The starting design is a nanobody (VHH) that sets all three CDR loops against a largely helical surface of its target, a tetratricopeptide repeat protein from Actinomyces israelii. Every structure and binding outcome here comes from computation, not experiment.

Target: MFNSSHTKMAGCHVNAGWALGVLGRFEEALTEYREALDIYRKLPNVDQDRGDCLLRVGSVLYRDGRFEGARESYCKALEVYRRLKGAEGRQVVCLVNIGTVQVMLDRYAEALASWGEALEVYRRVGDGQEDQGDCLEEGMRELRDAMRSHEEDAR

Starting design: QVQLVESGGGLVQAGGSLTLSCVASGRSIRIFIMGWFRQAPGKEREFVAAISGFSGRTNYADSVKGRFTISRDDAKNTVYLQMNSLKPEETAVYYCAAIVSLGRTRNANGYDYWGQGTQVTVSS

Structure prediction before any mutation:
């Protein structure tokens, strides 16, 4: 049975995780996010919250330089969002982040594929927030330039 | 880990010039969008300029266009901010920041790596 007290408790853990992440206290941030995820696992109808938390975990791991872990968490978030109606904007965020991690892992072909899928999803729905849209369009231009540059370097 | 260290701040008279440097370590700056932000006392951190690592494309806040130039030297892993015709209201701590491409170039919340900042004081 859904319980608003448990949802508020998970929200407190998420807020603490975010604050700790801002302070650069990454392992403490991850502990808080894991607590939130444990709560969400026991609740119905919180898949978007769970996906959002996995996305935040990925971001903390990325900032801590734990790139394989970040990629895995972003992939889990993406799986959640793909099953949710109306979550295409969140899918784009995940795919951009996955590609970014793949660049950091020197996996450029995989990064180009992830960013290519992000572009295709964006074109299909194209209705994000103005700030998000501007950043995405600028990033997509950089992606195309990066794809051309890396193709020239590839054997 | 990626680390960013700013230098070149100081006291300058209005109308003067100053060049800030940001030296990166841990990774080549070629994979990053590199940005400069500034924060005046009691105000929020604001965007100044950014340069992409792959294309070299630049982006400037309207308030600094024509007076500031962002550039990079990949061999030294360093990004520069040349500031000309400085105004007293540009007194602030200037921060270097970095994000892998496809980032939010103008939004501070989108950048993952930050320097400690360098103080710029413009006297009237």
């Amino acid at each position: 049975m859904f319980n608003s007290s448990h949802t508020k408790m998970a929200g407190c853990h998420v807020n603490a995780g975010w604050a700790l992440g801002v302070l650069g206290r990454f392992e403490e941030a991850l502990t808080e996010y894991r607590e939130a995820l444990d709560i969400y696992r026991k609740l119905p109808n919180v898949d978007q919250d769970r996906g959002d938390c996995l996305l935040r975990v990925g971001s903390v791991l990325y900032r801590d330089g734990r790139f394989e872990g970040a990629r895995e968490s972003y992939c889990k978030a993406l799986e959640v969002y793909r099953r949710l109606k109306g979550a295409e904007g969140r899918q784009v965020v995940c795919l951009v982040n996955i590609g970014t991690v793949q660049v950091m892992l020197d996996r450029y072909a995989e990064a180009l594929a992830s960013w290519g899928e992000a572009l295709e999803v964006y074109r299909r729905v194209g209705d994000g927030q103005e700030d998000q849209g501007d950043c995405l369009e600028e990033g997509m231009r950089e992606l195309r330039d990066a794809m051309r540059s890396h193709e020239e370097d590839a054997r | 880990q990626v680390q960013l260290v700013e230098s070149g701040g100081g006291l300058v008279q209005a109308g003067g010039s100053l060049t800030l440097s940001c030296v990166a370590s841990g990774r080549s700056i070629r994979i990053f969008i590199m940005g400069w932000f500034r924060q005046a006392p009691g105000k929020e951190r604001e965007f100044v300029a950014a340069i992409s690592g792959f294309s070299g494309r630049t982006n400037y806040a309207d308030s600094v266009k024509g007076r500031f130039t962002i550039s990079r030297d990949d061999a030294k892993n360093t990004v520069y901010l040349q500031m000309n015709s400085l105004k007293p209201e540009e007194t602030a701590v200037y921060y270097c920041a970095a994000i892998v491409s496809l980032g939010r170039t103008r939004n501070a919340n989108g950048y993952d790596y930050w320097g400690q900042g360098t103080q710029v004081t413009v006297s009237s």

Numbering is sequential along each chain, not by an antibody scheme. In CDR1, R27, I31 and F32 gather around target M104, and R27 forms a salt bridge with target D106. In CDR2, S52 and S55 hydrogen-bond to target E142, F54 rests on target A146, and R57 pairs with E142 while lying near the like-charged target R141. In CDR3, V100 and L102 meet mostly nonpolar helix faces, and D112 and Y113 lean on target Y62. Each new design is compared with its parent, the best design so far.

We begin with I31F+F54T, replacing the binder side chains that touch target M104 and A146, respectively. The pair is predicted to boost binding greatly and becomes the parent. The pose shifts: binder F31 lies among target Y108, L143, A146, M147 and H150, while T54 touches target D145 and makes a backbone hydrogen bond with E142. Binder R30 also reaches the target. Seating a ring in this largely nonpolar patch plausibly helps, though the two mutations cannot be credited separately.

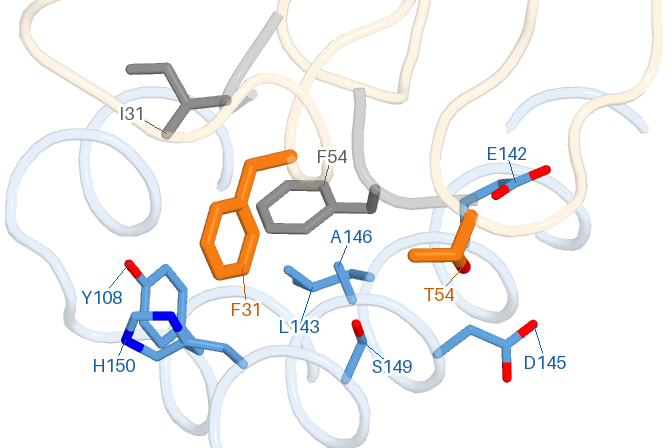
I31F+F54T, with old side chains gray, new ones orange, and target residues including Y108, E142, A146 and H150 blue. The close-ups each come from a single predicted structure, whose polar contacts are dashed; only those that persist from model to model count as bonds in the text.

Next is R27K+F31Y. Binder R27 engages target V103, M104, D106 and Y108, and F31 occupies the patch just described. The calculation favors this design, and both mutations are carried forward. K27 retains target M104 and the D106 salt bridge, while Y31 preserves the ring's packing and adds a hydrogen bond to target H150. That bond may contribute, but so may the lysine.

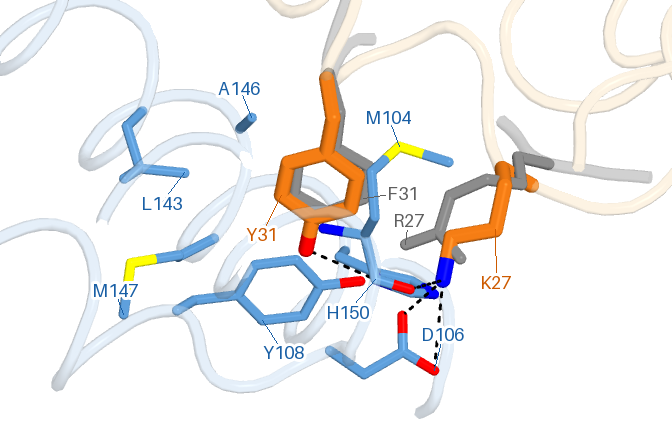
R27K+F31Y beside target M104, D106, Y108 and H150.

Y31F+L102I removes the hydroxyl that bonds to target H150 and reshapes a leucine lying against target W115 and L136. The combination is predicted to be neutral, so the parent stays. F31 loses that bond and its contact with target M147, whereas I102 adds target V96 and G139. Losses and gains may cancel, or both may be small.

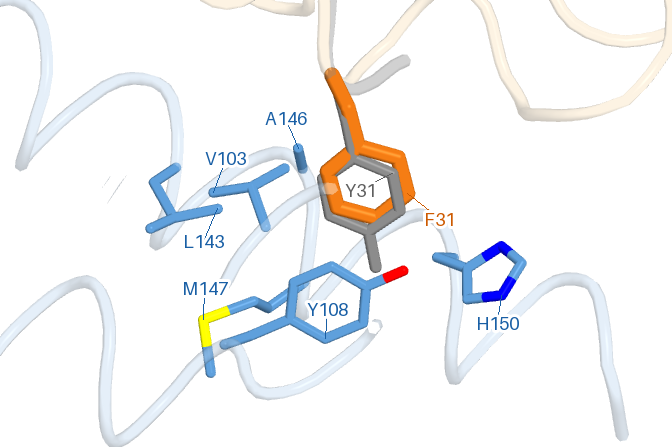
Y31F among target Y108, L143, M147 and H150.

In R30L+S52G+S55T, the outgoing arginine lies along target A146, S149 and H150 and pairs with D153, and both serines hydrogen-bond to target E142. This design comes out far behind in the prediction. No reliable pose emerges, so we can only infer that disturbing polar partners of both target carboxylates is costly.

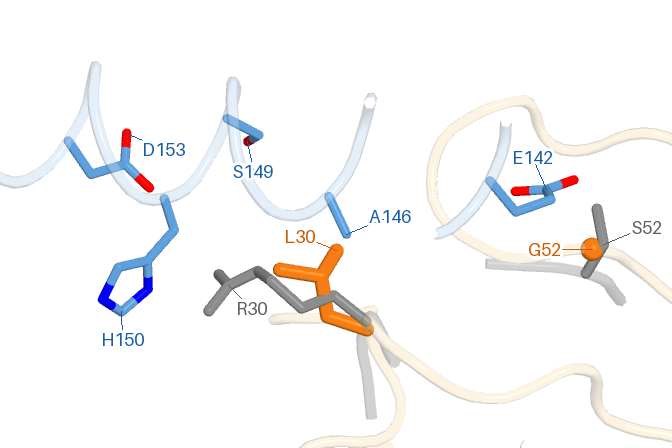
R30L and S52G with target E142, S149, H150 and D153.

Y31I+T54I puts isoleucine in place of the ring between target Y108 and H150 and the threonine on target D145 and A146. The result is computed to be strongly unfavorable. I54 keeps the threonine's neighbors, but I31 reaches only target V103, and binder R30 slips off target A146 and H150. Vacating the ring's patch is the likeliest cause.

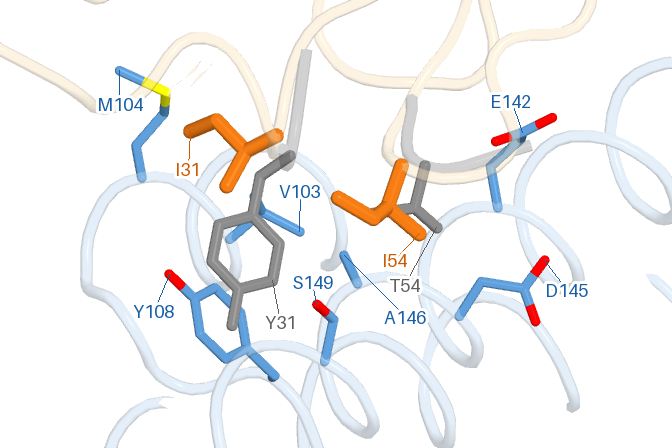
Y31I+T54I near target V103, Y108, D145 and A146.

Y31D+G53W changes the same ring, along with a glycine that only grazes target E142. The calculation strongly disfavors it. W53 finds target W115, A146 and H150, while binder R30 loses its packing on the latter two. D31 hydrogen-bonds to target Y108 but sits near the negative target D106. Lost packing and charge repulsion probably outweigh anything the tryptophan adds.

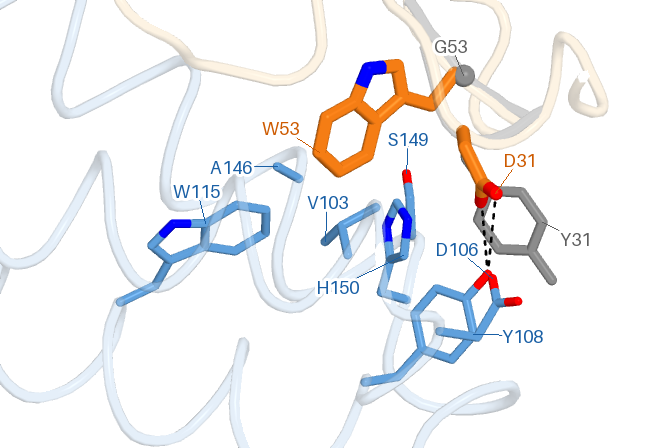
Y31D+G53W with target D106, Y108, W115 and H150, the old binder overlaid on the new pose.

Consider R30Y+T54M+S55K. In the parent, these positions supply the salt bridge to target D153, packing on target D145 and A146, and hydrogen bonds to target E142. The mutations are predicted to diminish binding sharply. Y30 keeps the arginine's packing and hydrogen-bonds to target D153, but M54 hardly meets the target and K55 has no stable partner. Binder Y31 and R57 also lose their bonds to target H150 and E138, respectively. New salt bridges elsewhere apparently cannot make up for a loosened CDR2.

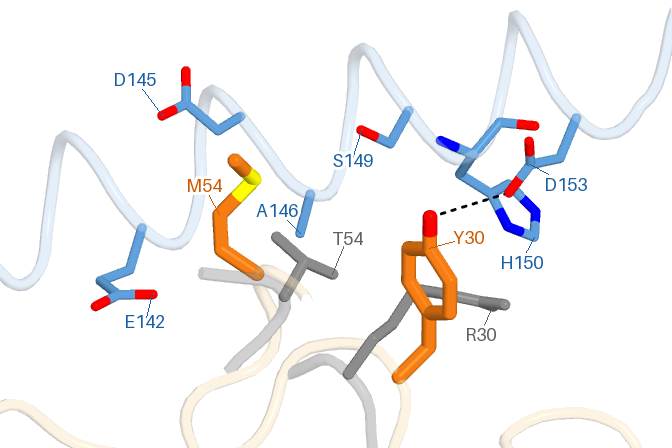
R30Y and T54M alongside target E142, D145, H150 and D153.

K27Y+R57K alters two basic residues: K27, which holds target M104 and D106, and R57, which pairs with target E138. The prediction puts it far behind the parent. Y27 still touches target M104 but lacks the backbone hydrogen bond and salt bridge, and K57 makes no lasting contact. The missing ion pairs are a likely cause. Notice that conserving a charge, as at binder position 57, need not conserve its interaction.

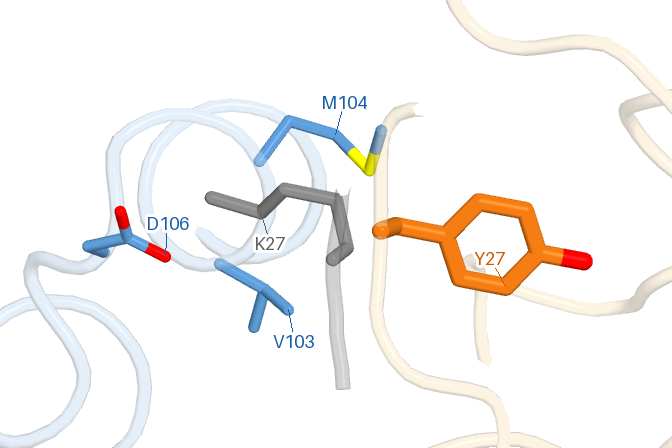
K27Y next to target V103, M104 and D106.

Y31P+F32I exchanges neighboring CDR1 rings, one in the patch around target A146 and the other on target M104. It is predicted to be highly deleterious. The binder cannot be placed with confidence, so contacts offer no explanation. Removing both rings could be responsible, as could proline's constraint on the loop backbone.

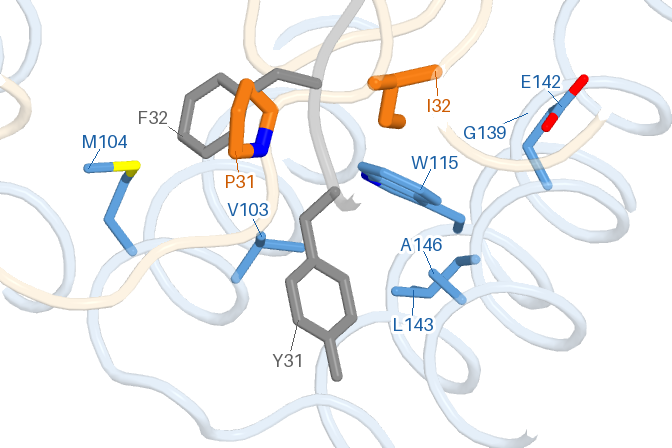
Y31P+F32I laid onto the parent's pose, near target M104, L143 and A146.

With S55G+R57P, the residues replaced are partners of target E142 and E138, respectively. This pair is heavily disfavored by the calculation, and its pose is uncertain. Neither new residue has a polar side chain to offer a glutamate, and both could change the shape of CDR2.

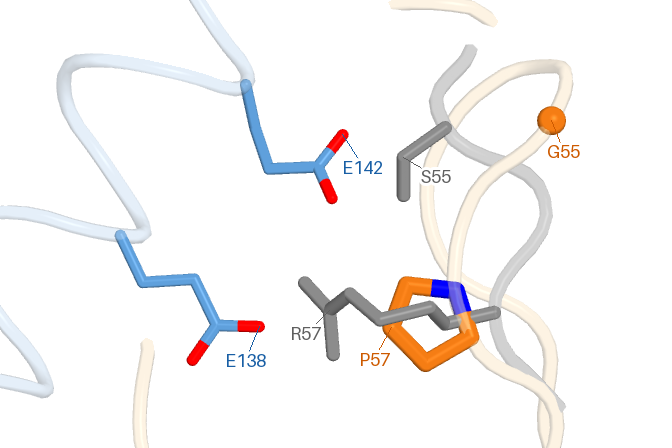
S55G+R57P superimposed on the parent's pose, with target E138 and E142.

Y31V+T54K+S101R spans all three loops: the ring beside target H150, the threonine on target D145 and A146, and a serine that skims target W115, G139 and E142. It is computed to be unfavorable. V31 touches only target V103 and Y108, and neither K54 nor R101 makes more than glancing contact. Valine seems unable to cover the ring's patch, and the long cations form no salt bridges in return.

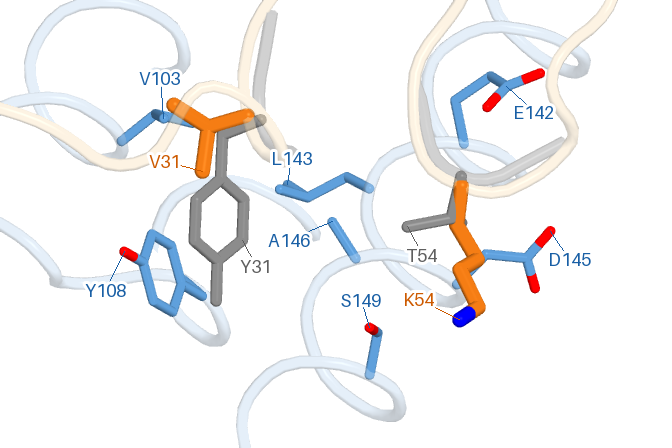
Y31V and T54K with target V103, Y108, E142 and D145.

S101A+Y113L trims that lightly engaged serine and replaces a tyrosine that now rests on target M104. The design comes out behind in the prediction. A101 has no persistent contact, while L113 still meets target M104. The contacts change too little to explain much, though smaller side chains may fill the interface less well.

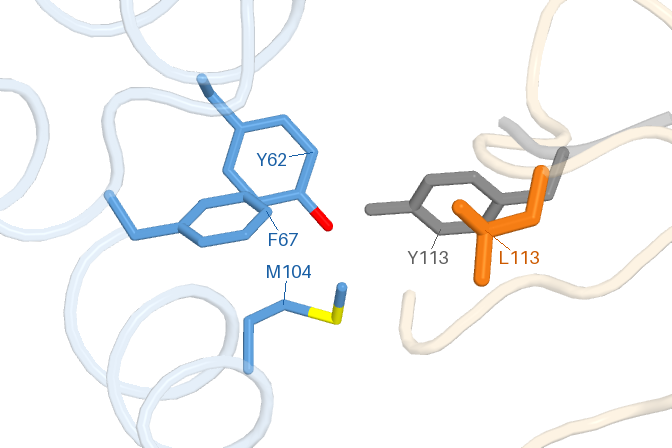
Y113L beside target Y62, F67 and M104.

In R57H+V100L, the old arginine pairs with target E138, and the old valine nestles against target T100, V103, M104 and W115. Predicted binding is greatly diminished. H57 merely brushes target E138 and E142, L100 loses target W115, and binder S55 gives up its backbone hydrogen bond. The broken salt bridge, a poorer fit of leucine, or both could account for this.

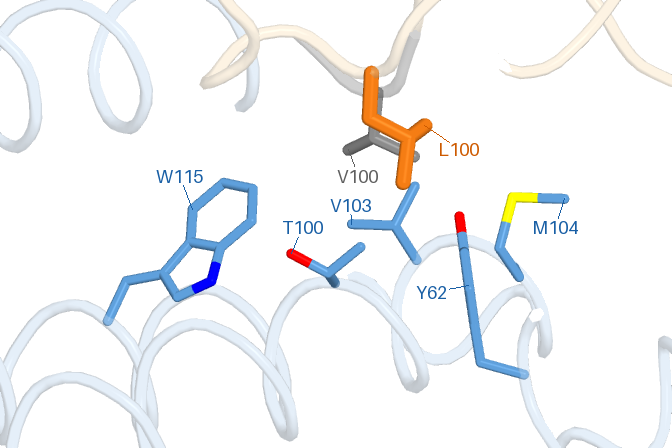
V100L among target T100, V103, M104 and W115.

Y31F+V100I changes the same valine and again removes the hydroxyl bonded to target H150. It comes out about level in the prediction, and the parent is retained. I100 keeps all the valine's neighbors, and F31 keeps most of the ring's. This suggests that a β-branched side chain suits binder position 100, and that at 31 the ring matters more than its hydroxyl.

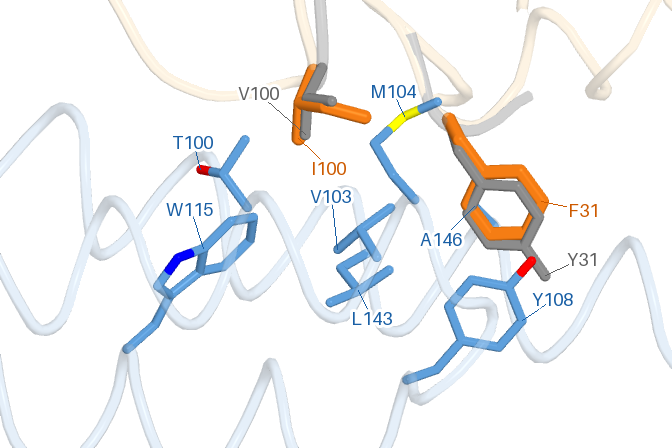
Y31F+V100I with target T100, Y108, W115 and L143.

Y31D+S52D+R57E puts acids in place of the ring beside target H150, a serine bonded to target E142, and the arginine paired with target E138. The calculation finds this very unfavorable and settles on no dependable pose. Repulsion from an already acidic surface, added to the loss of the ring, is a reasonable inference.

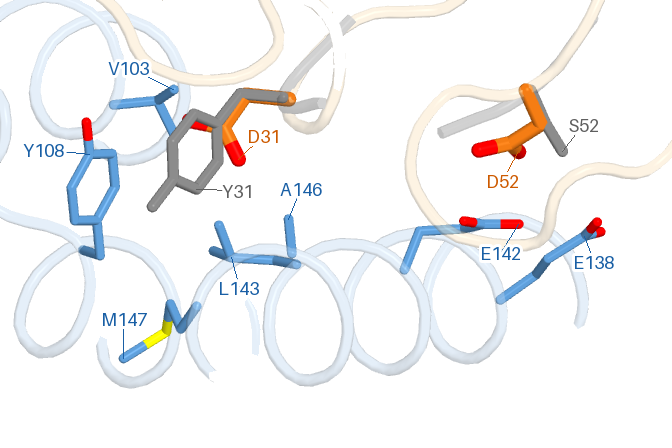
Y31D and S52D laid onto the parent's pose, near target Y108, E138 and E142.

S101I+L102I+Y113W stays within CDR3, where S101 is scarcely engaged, L102 touches target W115 and L136, and Y113 touches target M104. The set is predicted to be beneficial and becomes the parent. I101 packs against target E142 and L143, I102 adds target G139, and W113 spreads over target Y62, F67 and M104. Broader nonpolar contact probably explains the gain, although no mutation is tested alone.

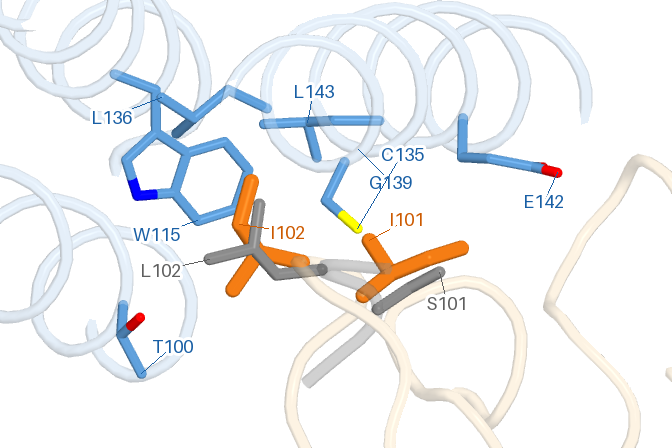
S101I and L102I against target W115, L136, G139, E142 and L143.

F32R+S55L+D112N replaces the ring on target M104, a serine bonded to target E142, and the aspartate against target Y62. It is computed to be strongly unfavorable, leaving the parent in place. No trustworthy pose is available, but a charge beside methionine and a leucine facing glutamate are both plausible mismatches.

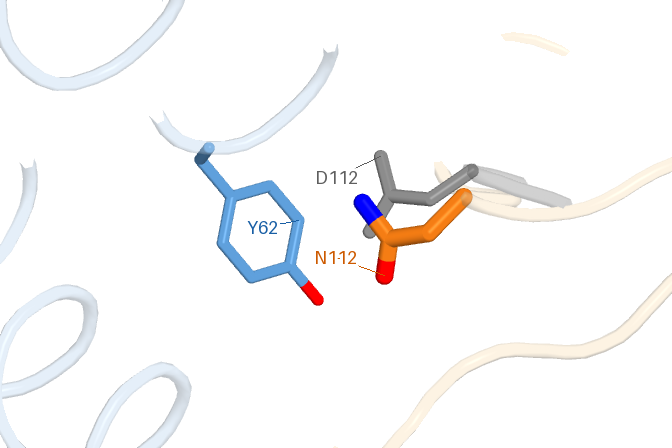
D112N superimposed on the parent's pose, beside target Y62.

The best design overall is therefore R27K+I31Y+F54T+S101I+L102I+Y113W. It comes out far ahead of the start in the prediction, and its interface is modelled with confidence.

Final design: QVQLVESGGGLVQAGGSLTLSCVASGKSIRYFIMGWFRQAPGKEREFVAAISGTSGRTNYADSVKGRFTISRDDAKNTVYLQMNSLKPEETAVYYCAAIVIIGRTRNANGYDWWGQGTQVTVSS

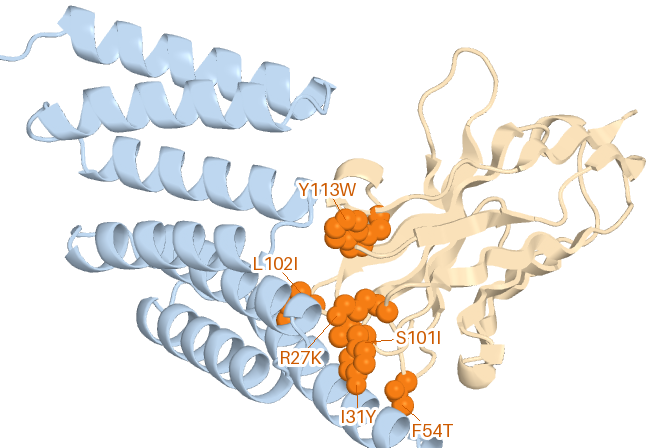
The whole final complex, with the target pale blue, the binder pale orange, and side chains that differ from the start as orange spheres.

What does this target want from a binder? The predictions favor an aromatic ring, tyrosine or phenylalanine, at binder position 31, lying against target Y108, L143, A146 and H150. They also favor nonpolar coverage by the binder's F32 and CDR3: valine or isoleucine at 100, isoleucines at 101 and 102, and tryptophan at 113. Around this core, the favored binder answers the target's acids, with K27 facing target D106, R30 facing target D153, and R57 and R104 facing target E138. Small polar residues in CDR2 complete the fit, S52 and S55 bonding to target E142 and T54 resting on target D145.

The predictions disfavor designs that put an aliphatic residue, proline or an acid at binder position 31, place bulky side chains at 54 or 55, add acids to CDR2, or give up the salt bridges at 27, 30 and 57. Because the mutations come in groups, each of these preferences is an inference, best supported for the ring at binder position 31.